Side-chain swaps in an antibody Fv modelled against a Raoultella transcriptional regulator

An arginine on a strand of the target, met by acidic and aromatic side chains of the antibody, was the most distinctive residue of the site. The target was a helix-turn-helix transcriptional regulator from Raoultella. All structures and binding effects described here were computed, and none was measured.

Target sequence: MGYMIKSDYHLPPLVFTAQEINALTLGLSWVCHNTDADFKRIAKSTLAKIHSVTPDKLKEHIEYQSLLTGPGERDEAFFPELRHAINHRHKVQIAYCAKNERRSSRVIWPVALVYMEECWLLAGWCELRKDFRHFRTDRIIQIALLADKYNESRIGLLRKWRAQKGLRLDDEY

Starting antibody Fv: VH: QVQLLQSGAELVRPGSSVKISCKASGYTFTDYNMHWVKQRPGQGLEWIGQISPDDGTTHYNGNFRDKATLTADKSSSTAYMHLSSLTSEDSAVYFCARGDLENGSLDYWGQGTLVTVSA VL: DIQMTQSPASLSVSVGETVTITCRASENIAFFLIWYQQKQGKSPQLLVYAADELADGVPSRFSGSGSGTQYSLKINSLQSEDFGSYYCQHFFGGSLTFGAGTKLEIK

Predicted structure:
Amino acid sequence: MGYMIKSDYHLPPLVFTAQEINALTLGLSWVCHNTDADFKRIAKSTLAKIHSVTPDKLKEHIEYQSLLTGPGERDEAFFPELRHAINHRHKVQIAYCAKNERRSSRVIWPVALVYMEECWLLAGWCELRKDFRHFRTDRIIQIALLADKYNESRIGLLRKWRAQKGLRLDDEY
Amino acid sequence: QVQLLQSGAELVRPGSSVKISCKASGYTFTDYNMHWVKQRPGQGLEWIGQISPDDGTTHYNGNFRDKATLTADKSSSTAYMHLSSLTSEDSAVYFCARGDLENGSLDYWGQGTLVTVSA
Amino acid sequence: DIQMTQSPASLSVSVGETVTITCRASENIAFFLIWYQQKQGKSPQLLVYAADELADGVPSRFSGSGSGTQYSLKINSLQSEDFGSYYCQHFFGGSLTFGAGTKLEIK
């Protein structure tokens, strides 16, 4: 019993090695550089919680990180709205401009935001195509969060996506 | 050729109901939404609602939720609008129109059905 | 609810002139702005969709433009058959609304 937990969601006491702290701080630093302002604040709060419960001899791994991330430059527009829609099973109408400059409206049942080497992808069920589709978020011109919710569970829909066309190879993470 | 053919003009009494038909031809009926639009004399266009013929799903303008009921029959490629509890405010021309699923445009319109409600 | 403000309400112009009709949305509607022409006693006809795409068979003297909240329909070198009423429409956010209309009268 070495820790005081200060969140609404209590965790059992955890003990981290220096390398585990390094991995955690690298991951949270990545979130700080590569996500929207709301999620950046969550990552910073998480770092502060980890710092407050870390023994003094290990605090230097948080304060003077040897593993660093560069600043993120990816388009983060609409991320709070998209995360909300994913978490609450809202349908989303997107205004999309494809690579051939064709503009269209799509109603999507969003299941995931996927970080890729060159872009973020919105993965979801496309009502027009009656299939799972992936949309580059930097090609989304505008979104509208619809009041309508899709009837399937998000986890069920995510499993279908992984099985058919998704990044099922990431299920070991 | 895409054609939407509406039923003929109606002259009805207040408090009665009327059912307007819109028969579609020249395209796959279930690939588009069907919309209904009201136009009073000398007035602009007012959207009533839409139906997806594929599964019967409807969406209504709130002003019409208690006034209009939309249905569709896939086997006859015909959409219907039922107007209930008619008043003089319901006297108008009513159009059906085919709605594109990608861009929301109403690209083909019926000829309109005149409904006259008089005492 | 997204409000559409269409102006002018009416316009009297001569054949050969250039006309611009505007439509303003209360919220960003991206490019989901559509234009219709309605001649007296007739059904509306699609002119422009997606703000700037001409529908099939529409003469090239018609053009649409705009983005976000501000949109325009332009008619170059007006012809006598162009008189009638013009309506904008939005299709975004789960609703469909028409502008109040513009009556175009030929002098």
């Amino acid at each position: 019993m070495g820790y005081m937990i200060k969140s609404d969601y209590h965790l059992p006491p955890l003990v981290f090695t220096a390398q585990e702290i390094n991995a955690l701080t690298l991951g949270l630093s990545w979130v700080c550089h590569n996500t929207d302002a709301d999620f950046k604040r969550i990552a910073k709060s998480t770092l502060a919680k980890i710092h407050s419960v870390t023994p003094d001899k290990l605090k230097e791994h948080i304060e003077y990180q040897s593993l660093l991330t560069g600043p993120g430059e990816r388009d983060e527009a609409f991320f709070p709205e998209l995360r909300h829609a994913i978490n609450h099973r809202h349908k989303v109408q997107i205004a999309y401009c494809a690579k051939n400059e064709r503009r269209s409206s799509r109603v999507i049942w969003p299941v995931a935001l996927v970080y890729m080497e060159e872009c973020w992808l919105l993965a979801g069920w496309c009502e027009l195509r009656k299939d799972f589709r992936h949309f580059r978020t930097d090609r989304i011109i505008q979104i509208a969060l619809l009041a309508d919710k899709y009837n399937e569970s998000r986890i069920g829909l995510l499993r279908k996506w992984r099985a058919q066309k998704g990044l099922r190879l990431d299920d070991e993470y | 050729q895409v054609q939407l053919l509406q039923s003929g003009a109606e002259l009805v009494r207040p408090g009665s109901s009327v059912k307007i038909s819109c028969k579609a031809s020249g395209y796959t009926f279930t690939d588009y939404n069907m919309h209904w639009v009201k136009q009073r004399p000398g007035q602009g266009l007012e959207w009533i609602g839409q139906i997806s013929p594929d599964d019967g799903t409807t969406h209504y303008n709130g002003n019409f939720r208690d006034k209009a009921t939309l249905t569709a029959d896939k086997s006859s490629s015909t959409a219907y609008m039922h107007l209930s509890s008619l008043t003089s405010e319901d006297s108008a021309v009513y159009f059906c129109a085919r709605g594109d699923l990608e861009n929301g445009s109403l690209d083909y319109w019926g000829q309109g059905t005149l409904v006259t409600v008089s005492a | 609810d997204i409000q559409m403000t269409q102006s002018p309400a009416s316009l009297s112009v001569s054949v050969g002139e250039t006309v611009t009709i505007t439509c303003r949305a209360s919220e960003n509607i991206a490019f989901f702005l559509i234009w219709y022409q309605q001649k007296q006693g007739k059904s509306p006809q699609l002119l422009v969709y997606a703000a700037d795409e001409l529908a099939d068979g529409v003469p090239s003297r018609f053009s649409g433009s705009g983005s976000g909240t501000q949109y325009s329909l332009k008619i170059n070198s007006l012809q006598s058959e162009d008189f009638g009423s013009y309506y904008c429409q939005h299709f975004f956010g789960g609703s469909l609304t028409f502008g109040a209309g513009t009556k175009l009268e030929i002098k």

Antibody residues are marked heavy or light and numbered sequentially along each chain. Each mutant was compared with its parent, the best design up to that point.

Swapping heavy Glu102 to Asp gave a mutant predicted to bind worse. From CDR-H3, the glutamate had formed a salt bridge with target Arg102, rested against target Ser104 and Leu128, and hydrogen-bonded backbone to backbone with target Ser105. The mutant could not be placed reliably. Aspartate keeps the charge but is one carbon shorter, so reach probably mattered.

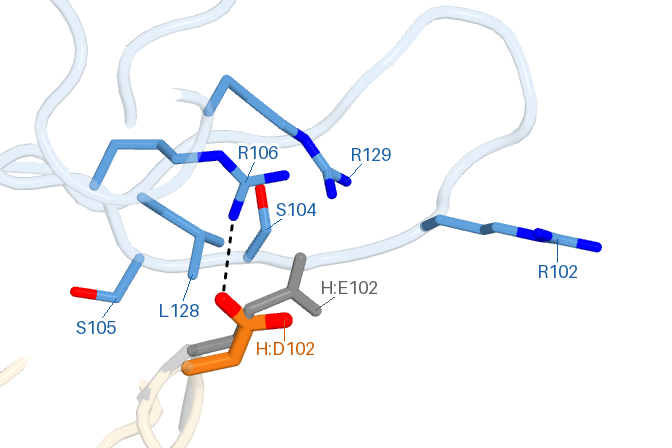
Heavy Glu102 to Asp, with the old side chain in gray, the new one in orange, and target residues including Arg102, Ser105 and Leu128 in blue. The close-ups each come from a single predicted structure, whose polar contacts are dashed; the text follows the consensus of the predictions, so the two can differ.

Light Ala50 to Val, in CDR-L2, was predicted to bind better, and this mutant became the parent. The alanine had made a backbone hydrogen bond to target Arg103, whereas valine only grazed that residue. Valine adds nonpolar bulk, but the contacts did not explain the gain.

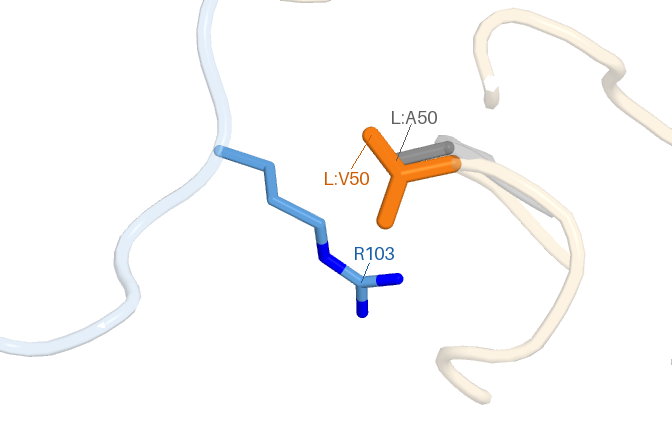
Light Ala50 to Val, beside target Arg103.

With light Phe92 changed to His, predicted binding was far worse. This CDR-L3 phenylalanine had lain across target Gln93, Ala95, Gln142, Ile143 and Ala144, and no dependable arrangement emerged for the mutant. The smaller, more polar histidine ring was probably a poor cover for the nonpolar parts of these strands.

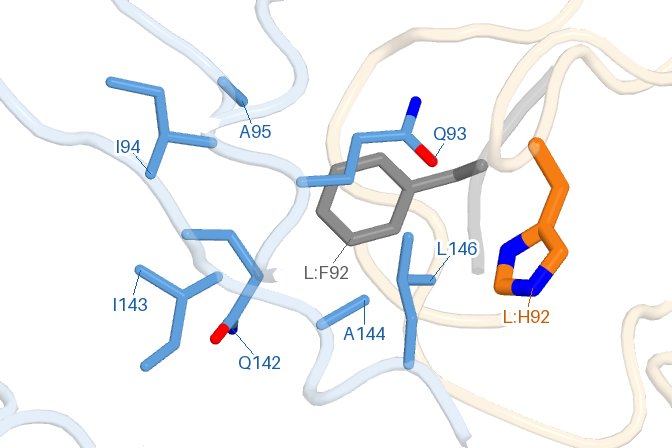
Light Phe92 to His, with target Gln93, Ala95 and Gln142 through Ala144.

A mutant combining light Phe31 to Val with light Gly93 to Ile was predicted to bind far worse. In the parent, the CDR-L1 phenylalanine pressed against target Ala95, Arg103 and Ile141, while the CDR-L3 glycine made a backbone hydrogen bond to target Gln93. The mutant's position on the target was uncertain. Loss of the ring, added bulk in CDR-L3, or both could have been responsible.

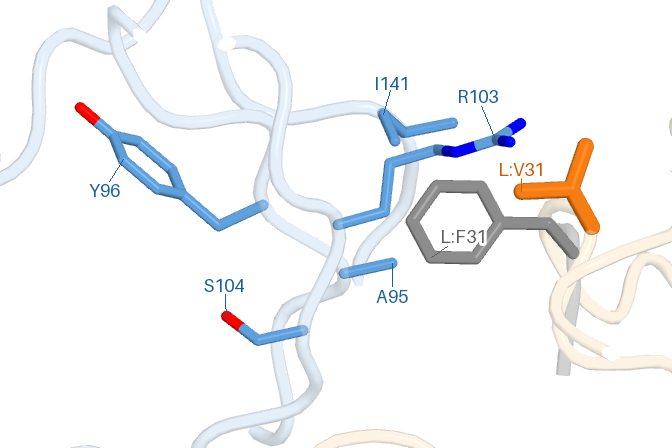
Light Phe31 to Val, near target Ala95, Arg103 and Ile141.

Light Phe92 to Asp made predicted binding far worse. The ring's packing around target Gln93 and Ile143 gave way to a complex that could not be modelled with confidence. Aspartate offers little nonpolar surface, and its charge would probably be costly to bury against this uncharged patch.

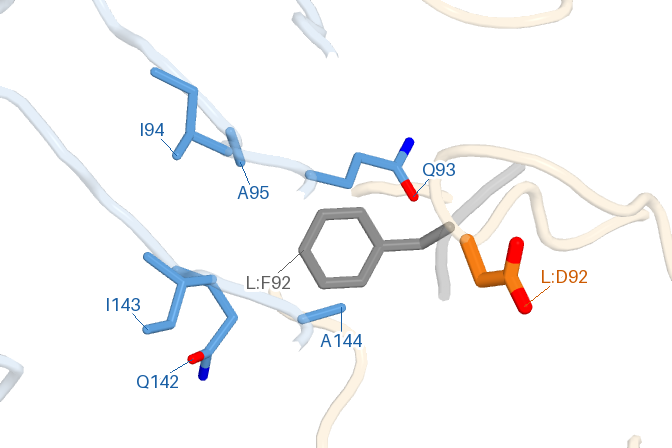
Light Phe92 to Asp, laid onto the parent's pose, with target Gln93 through Ala95 and Gln142 through Ala144.

Together, light Ala30 to Thr and light Gly93 to Ala yielded a mutant expected to bind far worse. Light Ala30, in CDR-L1, had only brushed target Ala95, Ile141 and Gln142, and the glycine had supplied its backbone bond to target Gln93. Both swaps added a little bulk, but without a trustworthy model of the complex the cause remained unclear.

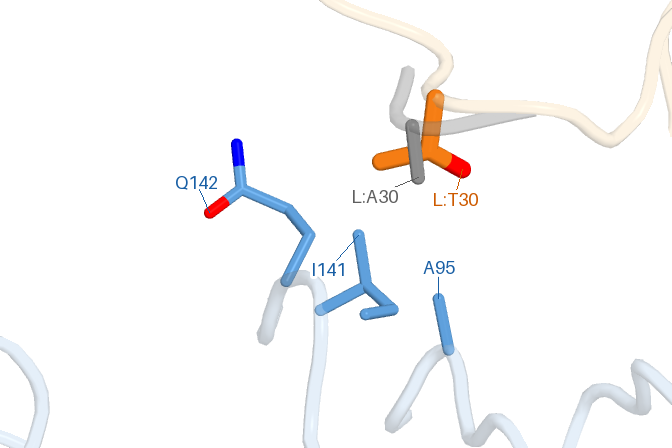
Light Ala30 to Thr, with target Ala95, Ile141 and Gln142.

The light Phe31 to Asn mutant was predicted to bind worse. Asparagine still leaned on target Arg103 but gave up the packing against target Ala95 and Ile141. Light Phe32 gained contact with target Arg103, yet the salt bridges from light Asp52 and Glu53 to that arginine disappeared, as did the one from heavy Glu102 to target Arg106. The ring therefore seemed both to cover a hydrophobic patch and to steady the surrounding charge pairs.

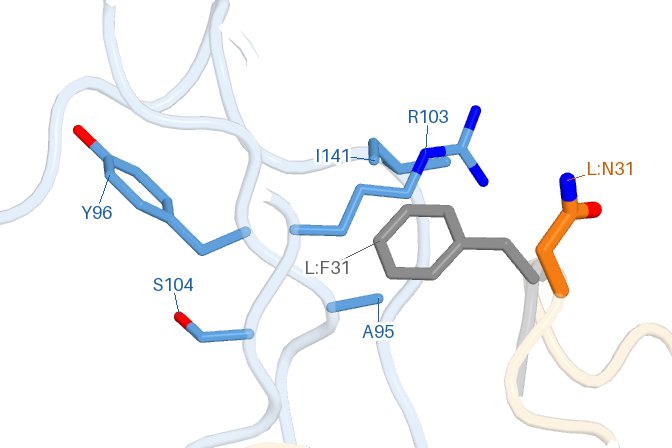
Light Phe31 to Asn, among target Ala95, Tyr96, Arg103, Ser104 and Ile141.

Pairing light Phe31 to Val with light Phe92 to Ala led to far worse predicted binding. The two rings had covered adjoining patches that met at target Ala95, and no credible placement was found without them. Lost hydrophobic surface was the likely cause, though the share of each swap was unknown.

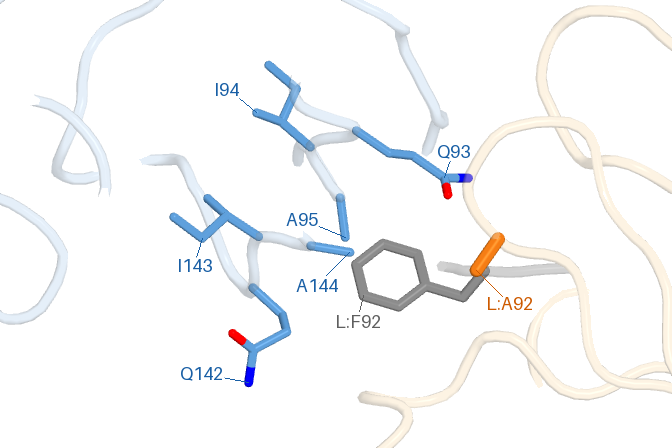
Light Phe92 to Ala, superimposed on the parent's pose, near target Gln93, Ala95 and Ile143.

When light Val50 to Ala accompanied light Phe92 to Arg, the mutant was predicted to bind far worse. The first swap undid the earlier gain beside target Arg103. The second put a long, charged side chain where the ring had covered target Gln142 through Ala144. Either could have contributed, and the new contacts could not be established.

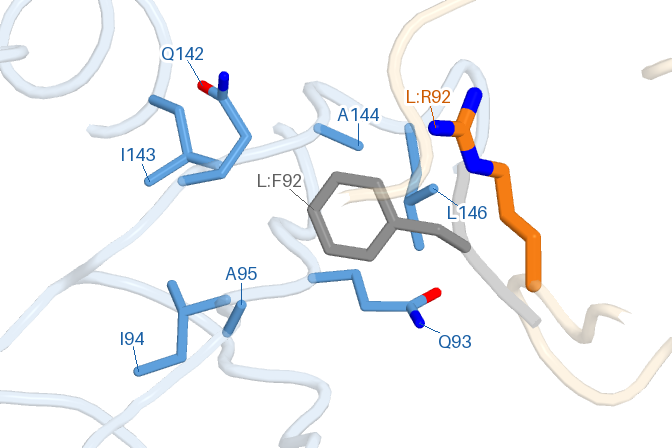
Light Phe92 to Arg, with target Gln93, Ile143, Ala144 and Leu146.

Light Phe91 to Tyr plus light Phe92 to Tyr was computed to bind far worse. Light Phe91 had made only glancing contact with target Gln93 and Ser105, while its CDR-L3 neighbour packed broadly on the strands. The mutant had no well-defined binding position. One or both added hydroxyls may have lacked room or a hydrogen-bonding partner.

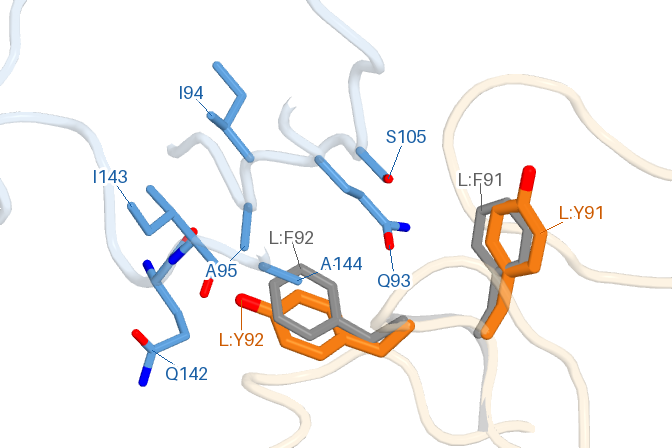
Light Phe91 to Tyr and light Phe92 to Tyr, near target Gln93, Ser105 and Ile143.

For light Phe32 to Tyr with light Val50 to Leu, the prediction was far worse binding. The CDR-L1 ring had sat against target Ala95, Ser104 and Ser105, and the valine had skimmed target Arg103. Both replacements were larger, so crowding was plausible, but the modelled complex was too uncertain to show it.

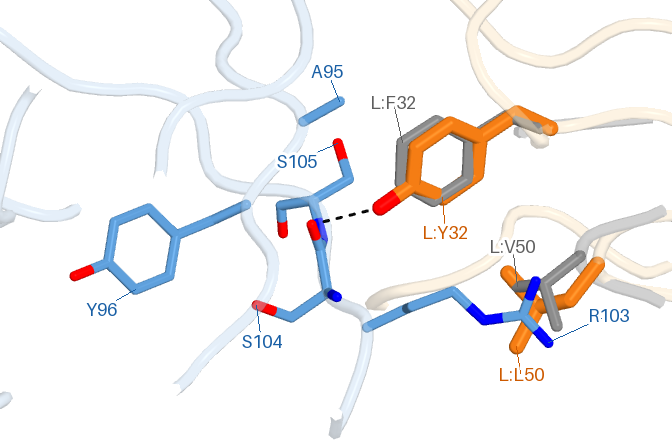
Light Phe32 to Tyr and light Val50 to Leu, with target Ala95 and Arg103 through Ser105.

The mutant carrying light Asp52 to Glu and light Phe91 to Val was predicted to bind worse. The longer CDR-L2 acid kept the salt bridge to target Arg103, and the valine stayed marginally in touch with target Gln93 but not Ser105. Elsewhere, light Glu53 lost its bridge to target Arg103, and light Phe31 no longer packed against target Ala95. One or both swaps may have shifted the neighbouring loops.

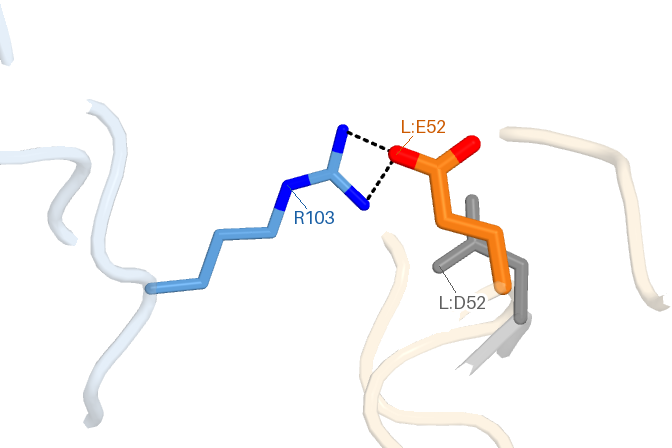
Light Asp52 to Glu, beside target Arg103.

Heavy Leu101 to Gln together with heavy Gly104 to Leu was predicted to bind better, and both CDR-H3 swaps were carried forward. Heavy Leu101 had packed against target Leu128, whereas the glutamine only brushed target Ser105. The new leucine settled against target Ser105, where the glycine had made no lasting target contact. Heavy His59 also gained a hydrogen bond to target Asp148, and light Phe92 reached target Ile94. Moving the nonpolar bulk along the loop may have improved the fit, but neither swap was tested alone.

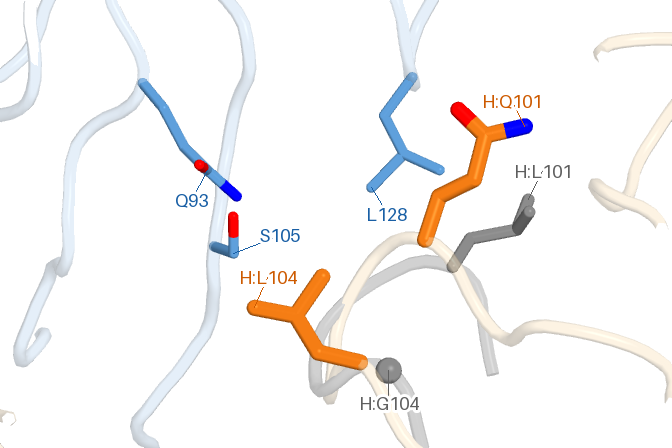
Heavy Leu101 to Gln and heavy Gly104 to Leu, with target Gln93, Ser105 and Leu128.

Changing light Phe32 to Leu gave better predicted binding and a new parent. Leucine kept the packing against target Ala95 and Ser105 but not Ser104. Nearby, light Asn28, Ala30 and Phe31 gained packing against target Gln142, Ile141 and Tyr96, respectively, while light Phe92 lost it at target Ile94 and Ala95. A smaller side chain that was still hydrophobic probably let CDR-L1 sit closer to the strands.

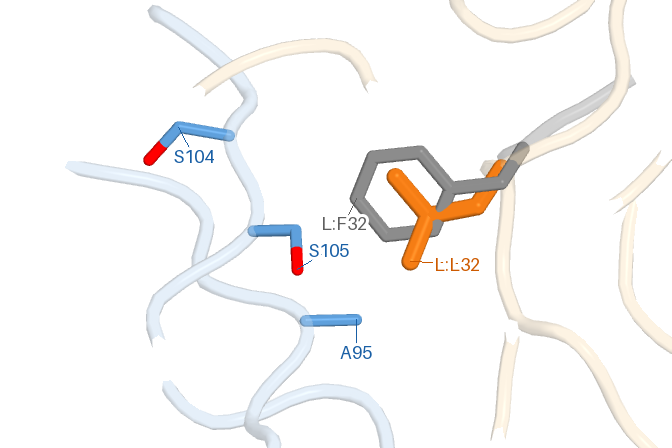
Light Phe32 to Leu, with target Ala95, Ser104 and Ser105.

Light Phe92 to Thr was predicted to bind far worse. Where the ring had covered target Gln93, Gln142, Ile143 and Ala144, threonine scarcely reached the first and last of these. Its short, branched side chain appeared unable to span the patch.

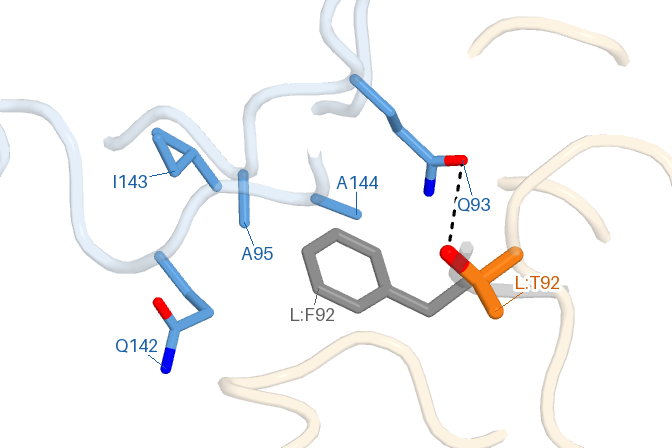
Light Phe92 to Thr, with target Gln93, Ala95 and Gln142 through Ala144.

Light Val50 to Phe with light Gly93 to Arg left predicted binding about the same, and the parent was retained. The two positions kept the backbone hydrogen bonds they made in this parent, to target Arg103 and Gln93 respectively. The phenylalanine added packing against target Arg103 and Ser104, the arginine lay against target Ala144, and light Asn28 gained a backbone hydrogen bond to target Gln142. The contacts did not explain the lack of benefit, but glycine was evidently not essential at light position 93 in this setting.

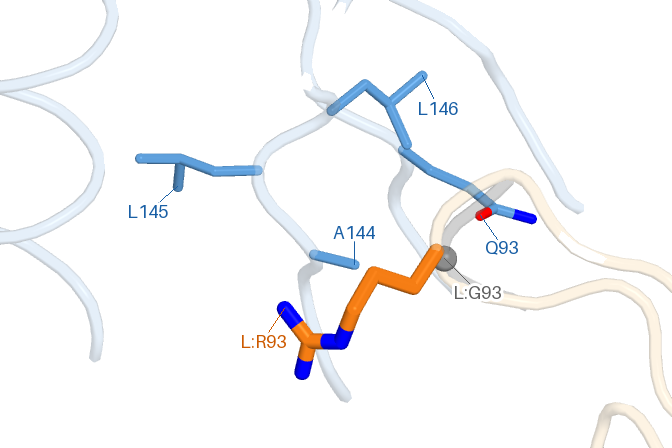
Light Gly93 to Arg, with target Gln93 and Ala144 through Leu146.

The best design overall carried light Ala50 to Val, light Phe32 to Leu, heavy Leu101 to Gln and heavy Gly104 to Leu. It was predicted to bind far better than the starting Fv, and its interface was modelled with confidence.

Final sequence: VH: QVQLLQSGAELVRPGSSVKISCKASGYTFTDYNMHWVKQRPGQGLEWIGQISPDDGTTHYNGNFRDKATLTADKSSSTAYMHLSSLTSEDSAVYFCARGDQENLSLDYWGQGTLVTVSA VL: DIQMTQSPASLSVSVGETVTITCRASENIAFLLIWYQQKQGKSPQLLVYVADELADGVPSRFSGSGSGTQYSLKINSLQSEDFGSYYCQHFFGGSLTFGAGTKLEIK

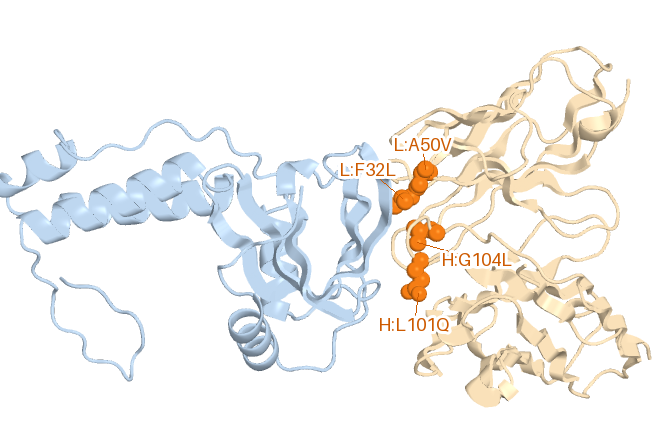
The whole final complex, with the target in pale blue, the Fv in pale orange and the side chains that differ from the start as orange spheres.

Overall, the predictions favored hydrophobic cover of the target's strands, bordered by acids that paired with its basic residues. Light Phe92, over target Gln93 and Gln142 through Ala144, was the clearest preference, followed by light Phe31 against target Ala95 and Ile141. Leucine was favored over phenylalanine at light 32, valine over alanine at light 50, and heavy Gln101 with Leu104 as a pair. Glutamate was preferred to aspartate at heavy 102, where in the final model it bridged to target Arg106 and Arg129. That model also retained salt bridges from light Asp52 and Glu53 to target Arg103, and from heavy Asp54 to target Lys130.

The predictions argued against smaller or more polar replacements for light Phe31 and Phe92, and against changes that disturbed the salt bridges to target Arg103. Tyrosine at light 32, 91 or 92 also called for caution, although it was tried only in paired swaps.